The target, a DUF493 domain-containing protein from Flavobacteriia: MSEENKNQEQKTEEFYIKLKEELNKVEEFPKDFTYKFILPTDNQKIAELKKVFDGARAQFQNRESKNGKYTSITAVIYALDADQVIHYYKKAGEIEGIIML

The starting binder, a nanobody: EVQLVESGGGLVQPGGSLTLSCAASGFTFSVASMAWYRQAPGKKRELVAGILKFGFTNYADSVKGRFTISRDNAKNSVYLQMNSLRAEDTAVYYCAAFLTDRDIDDYISYWGQGTLVTVSS

Predicted structure:
Amino acid sequence: MSEENKNQEQKTEEFYIKLKEELNKVEEFPKDFTYKFILPTDNQKIAELKKVFDGARAQFQNRESKNGKYTSITAVIYALDADQVIHYYKKAGEIEGIIML
Amino acid sequence: EVQLVESGGGLVQPGGSLTLSCAASGFTFSVASMAWYRQAPGKKRELVAGILKFGFTNYADSVKGRFTISRDNAKNSVYLQMNSLRAEDTAVYYCAAFLTDRDIDDYISYWGQGTLVTVSS
């Protein structure tokens, strides 16, 4: 891993620590937590997103846009803490073209 | 009326840097997910970077480590810092906003007019 990649990952980790603090201010865990994602309509990308949540026993609901070019995916998990919530944002965010709401 | 106004585009040499800005109005900026997209001639518009309402970010693989998205909710603005620019980064860059619409259980998107970035010797 290059020095630039290491530095970017360290900044990303510090950022997630701050997000954890912010999330704990507004959420009371454990609870059902709802994610909403938007992807270009692509069965492989949608499957990739669902696989991110294999360990969470997520409930999914998909909705295609009217022109069929984008799919919104709603995922509900029983989240134990902010770390779990952030973990799935991190993994989902690696999917090319994803928008997270 | 919703407006997204991009600025900061221009001509820059390979290896150079630019900062793009997007000033937003007409919606509650703090609850929106914001994004930068780009479209090169003859190519599909592609996501460059996104930033969630509470600051969570994601990037296209082609720009990771070189580009940084950020937002300033007090100024209703989103930024894209572009470093180590390459010829393939030449494109029109668009600011986009995404909001949930709970009444229709879906999302709404808004788009700017775009700002041109040219990376050339």

The target site spanned a hydrophobic helical face (F15, Y16, L19, L23, Y89), a sheet (K36, I38, R63, Y70, S72) and the tail ending in I99, M100 and L101. The nanobody's CDR2 loop faced the helices and CDR3 reached the sheet, while S33 of CDR1 and several framework residues met the tail. Numbering runs sequentially along each chain, with no antibody scheme.

All structures were modelled, and their effects on binding were computed rather than measured. Each trial changed the current lead, the best design up to that point.

In trial 1, L52N+R102E increased predicted affinity and became the current lead. Leucine had rested against target Y89, M100 and L101, whereas the polar asparagine kept only M100. The new glutamate merely grazed target R63. These contacts do not readily explain the gain.

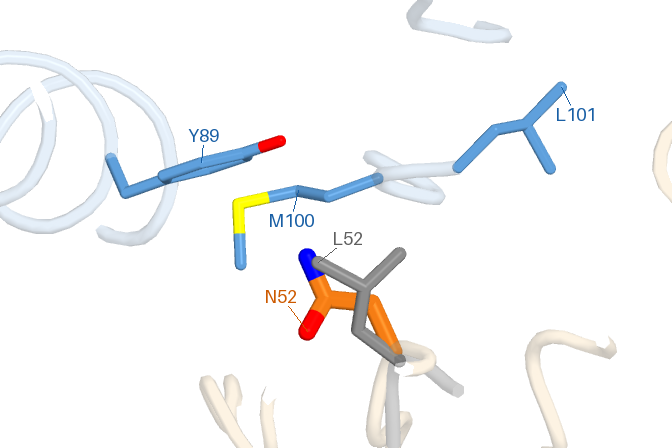
L52N beside target Y89, M100 and L101, with the old side chain gray, the new one orange and target residues blue. Dashes in these pictures mark polar contacts in a single prediction; the discussion ignores those that don't recur across predictions.

Trial 2, F98Y+I104V+Y107R, was predicted to be neutral. Within CDR3, tyrosine added target L101 and valine added target I38, but arginine gave up the hold of binder Y107 on I38. Gains and losses may have cancelled.

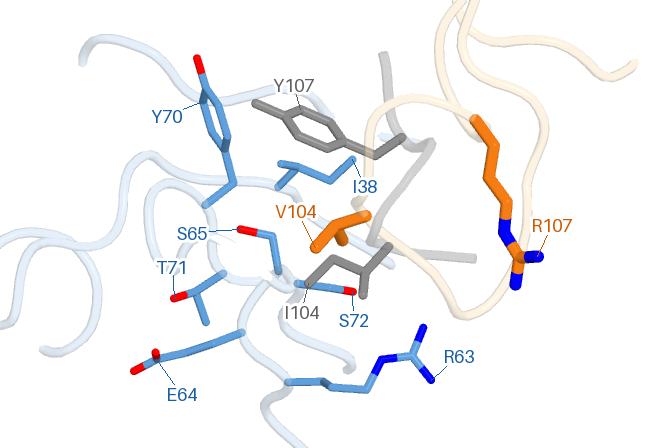
I104V and Y107R near target I38, S65 and S72.

Trial 3, S33F+F56W+Y59H, sharply reduced predicted binding. Phenylalanine could not make serine's hydrogen bond to the target M100 backbone. Tryptophan left target L19, I86 and Y89 for a patch including F15 and Y16, histidine made no lasting contact, and the nanobody shifted, perhaps to accommodate the larger rings.

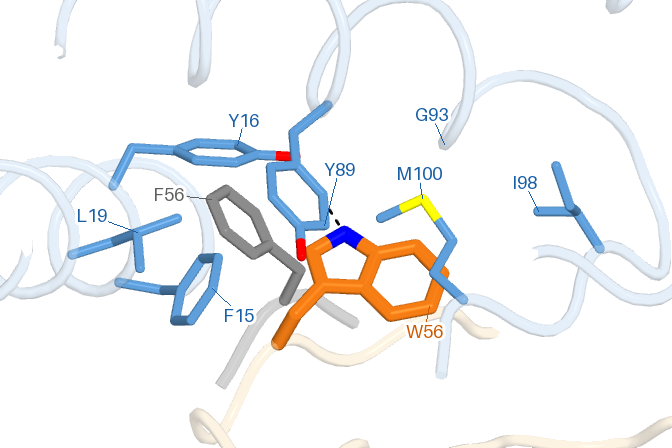
F56W among target F15, Y16, L19 and Y89.

In trial 4, S33W+Y107W was strongly disfavored by the calculation. Binder W33 touched target I99 and L101 but lost the backbone bond, while binder W107 moved from target I38 to I99. Extra hydrophobic bulk apparently did not compensate.

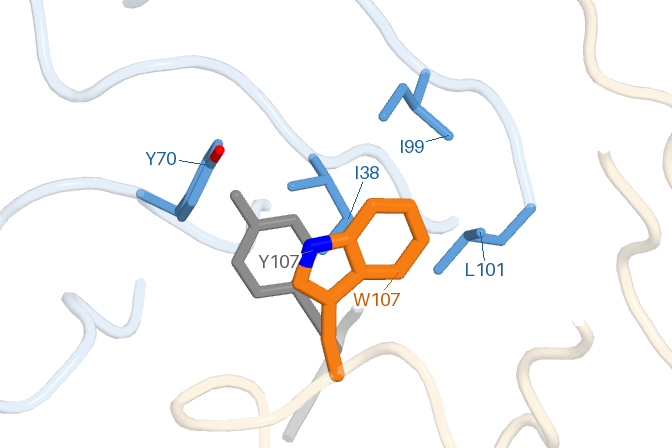
Y107W with target I38, Y70, I99 and L101.

Trial 5, F54Y+T100I+D103E, improved predicted binding and was carried forward. Tyrosine kept target L23 and Y89, reached V26 and F33, and hydrogen-bonded to E27. Isoleucine met target K36 and L101, where the smaller threonine had lacked a stable partner. Either could have helped; binder position 103 stayed out of contact.

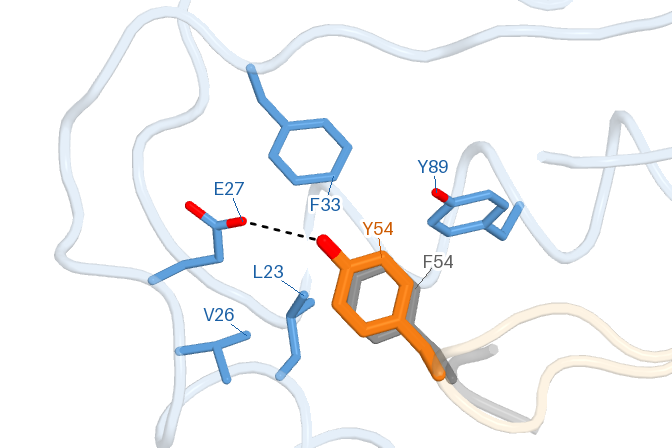
F54Y beside target L23, V26, E27, F33 and Y89.

Predicted binding was unchanged by F98W+I100V in trial 6. Tryptophan retained target I38 and I99 and added Y70, while valine preserved isoleucine's partners. Losses elsewhere, including binder Y37 against target I99, may have offset the added surface.

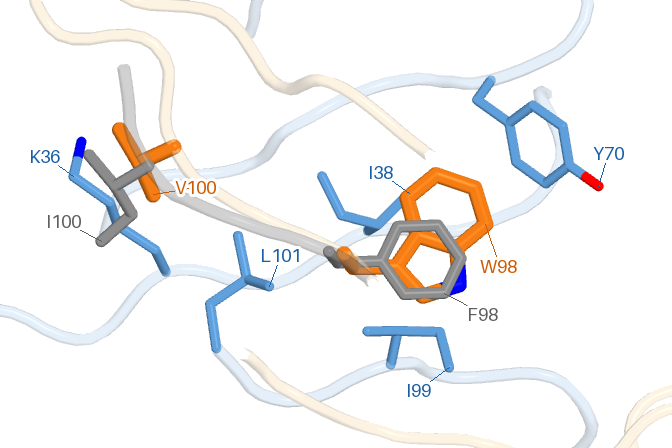
F98W and I100V near target K36, I38, Y70, I99 and L101.

Trial 7, F56Y+Y107Q, was expected to give a much weaker binder. Tyrosine traded target I86 for F15, K90 and M100, and glutamine kept target I38 but lost S72. Placing a hydroxyl in a greasy patch may have been costly, though the two effects were not separated.

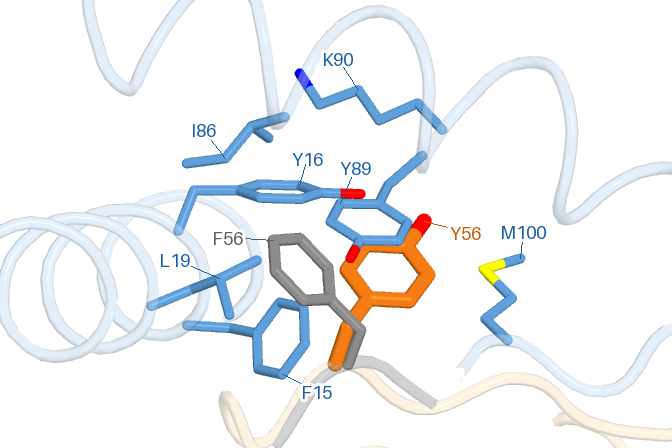
F56Y among target F15, L19, I86, Y89, K90 and M100.

In trial 8, F98L+I100V left predicted affinity about level. Leucine held target I99 but released I38, and valine again reached target K36 and L101. Smaller hydrophobic side chains seemed sufficient here.

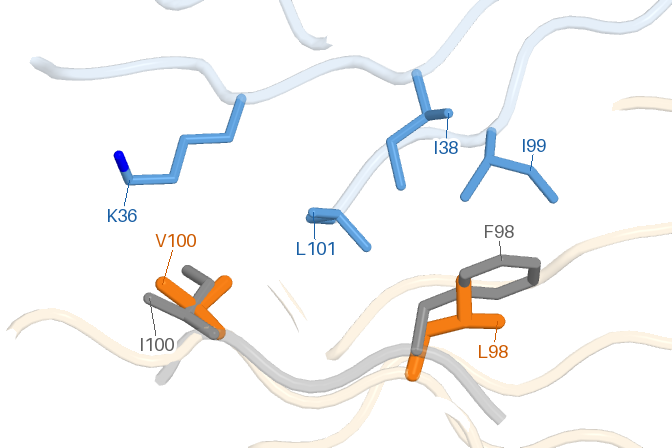
F98L and I100V with target K36, I38, I99 and L101.

Trial 9, N52D, caused a large decrease in predicted affinity. Asparagine had only brushed target Y89, M100 and L101. Aspartate settled against M100, while binder Y54 lost target V26 and its bond to E27. Since the two side chains are nearly the same shape, a likely cause was negative charge beside hydrophobic residues and the target's C-terminus.

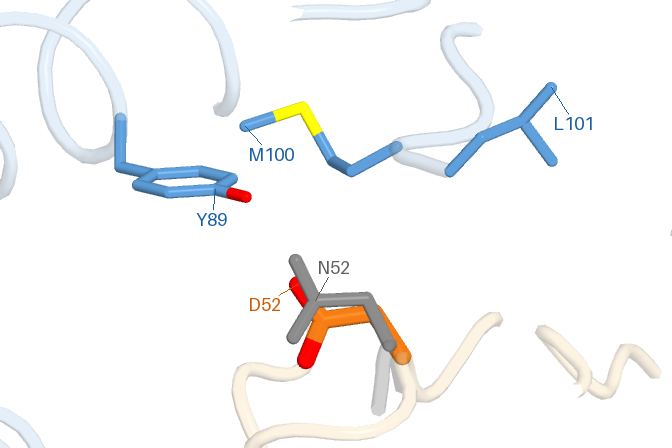
N52D beside target Y89, M100 and L101.

S33D, in trial 10, was predicted to be highly deleterious. Contact with target L101 survived, but the hydrogen bond to the M100 backbone did not. Serine's hydroxyl can donate a hydrogen bond and charged aspartate cannot, suggesting a shared problem with the earlier aromatic replacements.

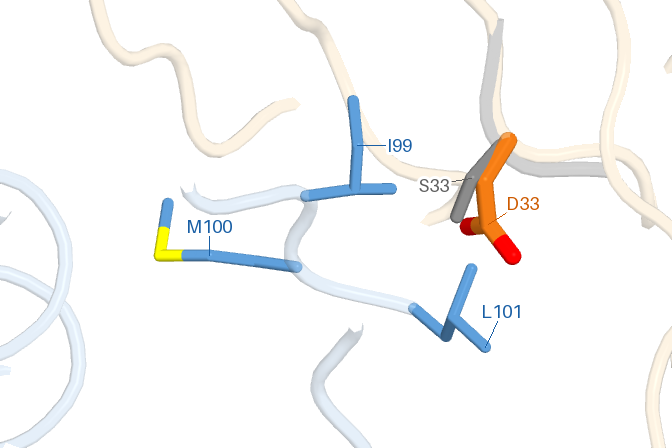
S33D against target I99, M100 and L101.

Trial 11, N52L+Y54F, reduced predicted binding. Restoring these starting residues brought leucine back against target Y89, M100 and L101, while phenylalanine lost target V26, E27, F33 and Y89. Closer packing at binder position 52 was evidently not enough to rescue the pair.

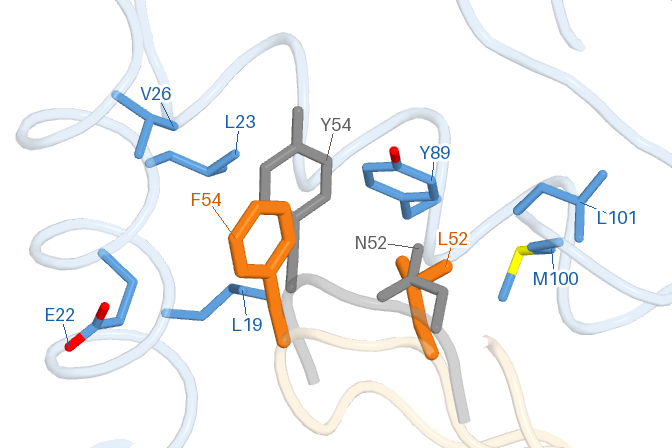
Y54F and N52L near target L19, L23, Y89, M100 and L101.

With S33L+Y54L+D105Y in trial 12, predicted affinity fell steeply. Binder L33 lacked the bond to target M100, binder L54 retained only target Y89, and binder Y105 lost the backbone bond to target R63. With all three loops affected, no one change could be blamed.

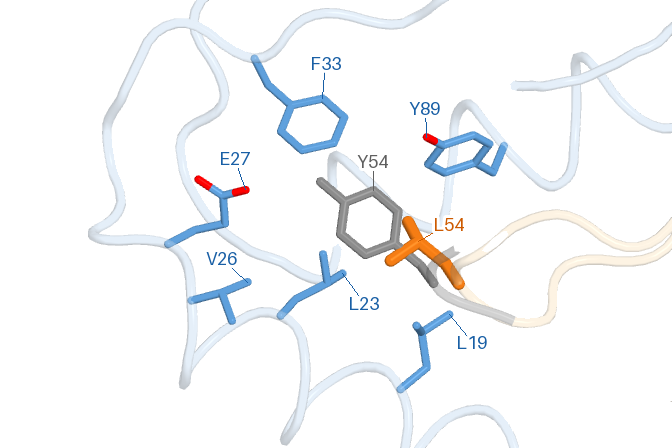
Y54L with target L23, V26, E27, F33 and Y89.

The calculation strongly disfavored trial 13, F56W+N58S. Tryptophan spread over more of the helical face. Serine kept asparagine's hydrogen bond to the target I98 backbone but no longer reached G93 or M100. Crowding by the ring or the shorter reach of serine could have been responsible.

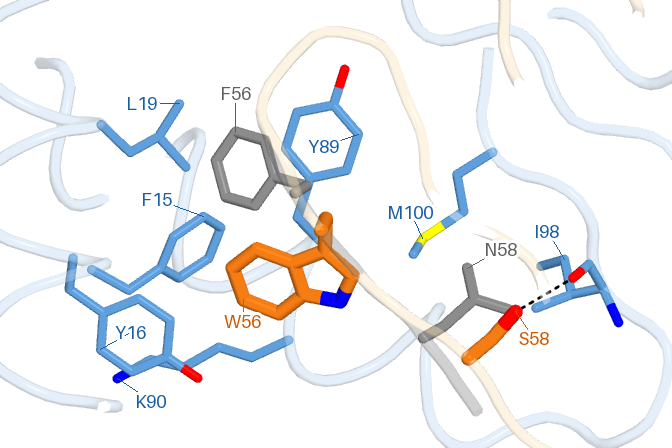
F56W and N58S among target F15, Y16, Y89, I98 and M100.

Trial 14, N52Q+F98P+Y107T, greatly reduced predicted binding. Glutamine formed hydrogen bonds to target Y89 and the L101 backbone, but proline and threonine both let go of target I38, and the nanobody changed position. Proline may also have distorted the base of CDR3.

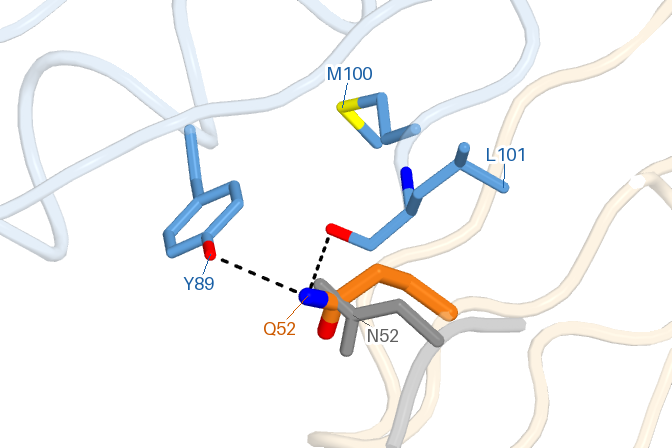
N52Q beside target Y89, M100 and L101.

In trial 15, Y54F+F56Q+I104E was expected to make a weaker binder. Phenylalanine lost target L23, V26, E27 and F33, while glutamate preserved the backbone bond to target R63. Glutamine hydrogen-bonded to target Y16 and the Y89 backbone, perhaps without repaying the cost of removing its amide from water.

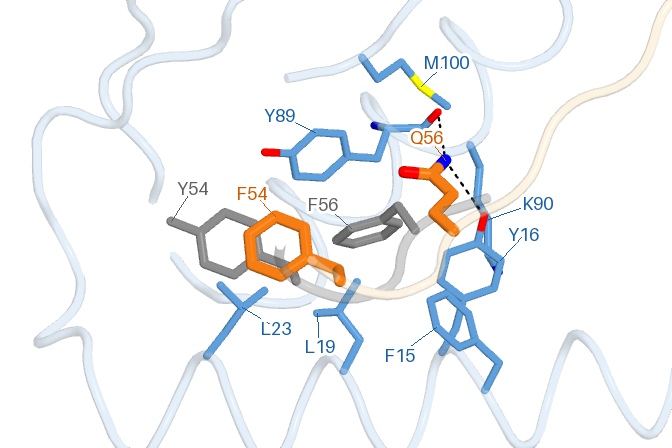
F56Q and Y54F near target F15, Y16, L19, L23 and Y89.

Trial 16, F56I, was predicted to be beneficial and became the current lead. Isoleucine kept target L19 and Y89, left I86, and gained F15, Y16 and M100. A compact, branched hydrophobe probably fitted this patch better than a ring. Binder Y54 gained target L19 but lost V26 and the E27 bond, so that bond appeared dispensable.

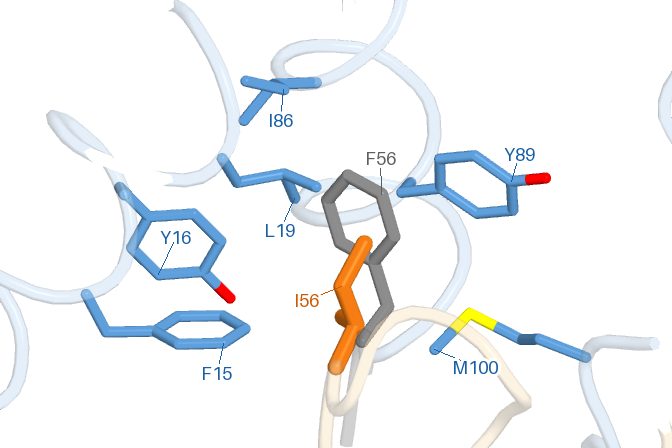
F56I among target F15, Y16, L19, I86, Y89 and M100.

Y107W alone, in trial 17, was neutral in the calculation. Tryptophan stayed on target I38 and exchanged S72 for Y70. This tolerance pointed to S33W as the likelier problem in trial 4, although the surrounding design had changed.

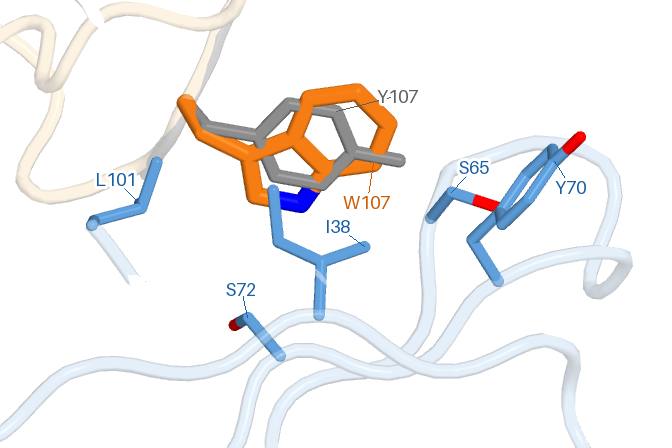
Y107W with target I38, Y70 and S72.

Trial 18, I56Y+F98Q+I104E, decreased predicted affinity. Tyrosine kept isoleucine's partners and added target K90, glutamine lay against target I38, I99 and L101, and glutamate retained the bond to target R63. Little contact was lost, so the cost may have come from polar groups on nonpolar surfaces.

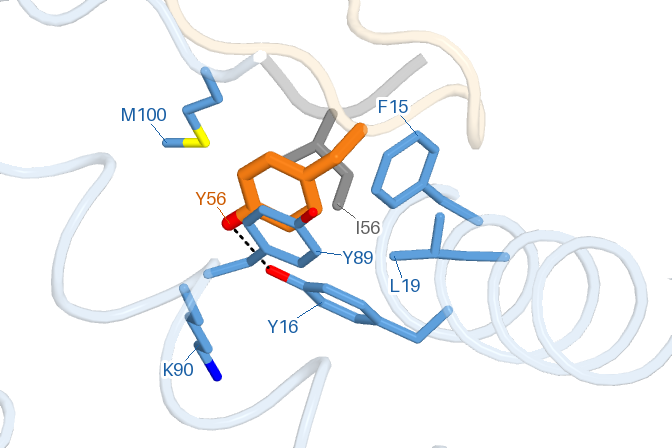
I56Y beside target F15, Y16, L19, Y89, K90 and M100.

In trial 19, D105P+D106G+Y107V left predicted binding essentially unchanged. Binder positions 104 to 106 lost their hydrogen bonds to target R63 and S72, while valine kept target I38 and gained L101. Those polar links may have contributed little, or valine may have compensated.

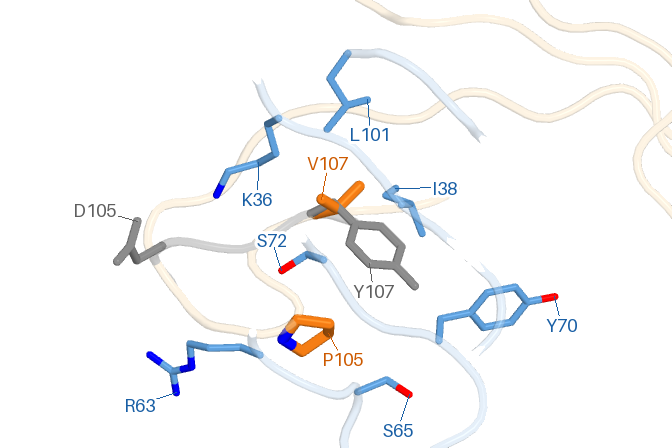
Y107V and D105P near target I38, R63, S72 and L101.

The best design came from trial 16 and carried L52N+F54Y+F56I+T100I+R102E+D103E. Its interface was modelled with confidence, and it was expected to be a much stronger binder than the starting nanobody.

Its sequence: EVQLVESGGGLVQPGGSLTLSCAASGFTFSVASMAWYRQAPGKKRELVAGINKYGITNYADSVKGRFTISRDNAKNSVYLQMNSLRAEDTAVYYCAAFLIDEEIDDYISYWGQGTLVTVSS

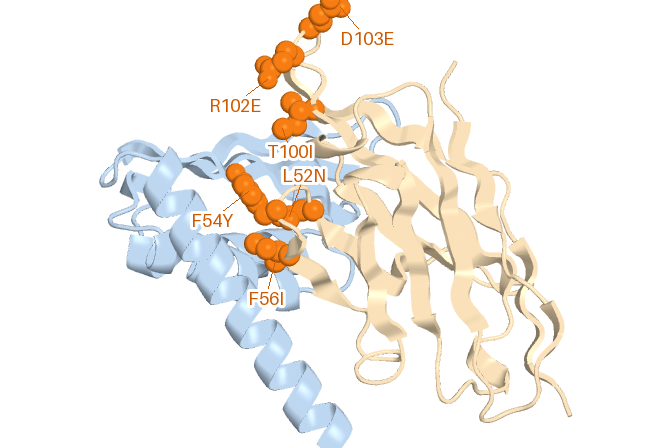
The final complex, with the target pale blue, the binder pale orange and side chains that differ from the start as orange spheres.

For this target, the predictions favored a binder that gripped the tail with small, uncharged polar residues. Binder S33, bonded to the target M100 backbone, was the clearest case, since every design replacing it fared far worse. The best design also had asparagine at binder positions 52 and 58. Against the helices, the predictions preferred isoleucine at binder position 56 and tyrosine at 54, though the latter was never tested alone.

CDR3 was more forgiving, accepting hydrophobic side chains of several sizes at binder positions 98, 100 and 107, over target I38, I99 and L101. The clearest thing to avoid was aspartate at binder position 33 or 52. Combined changes also argued against bulk at 33, large or polar residues at 56, and proline or glutamine at 98, even where the new side chain touched more of the target.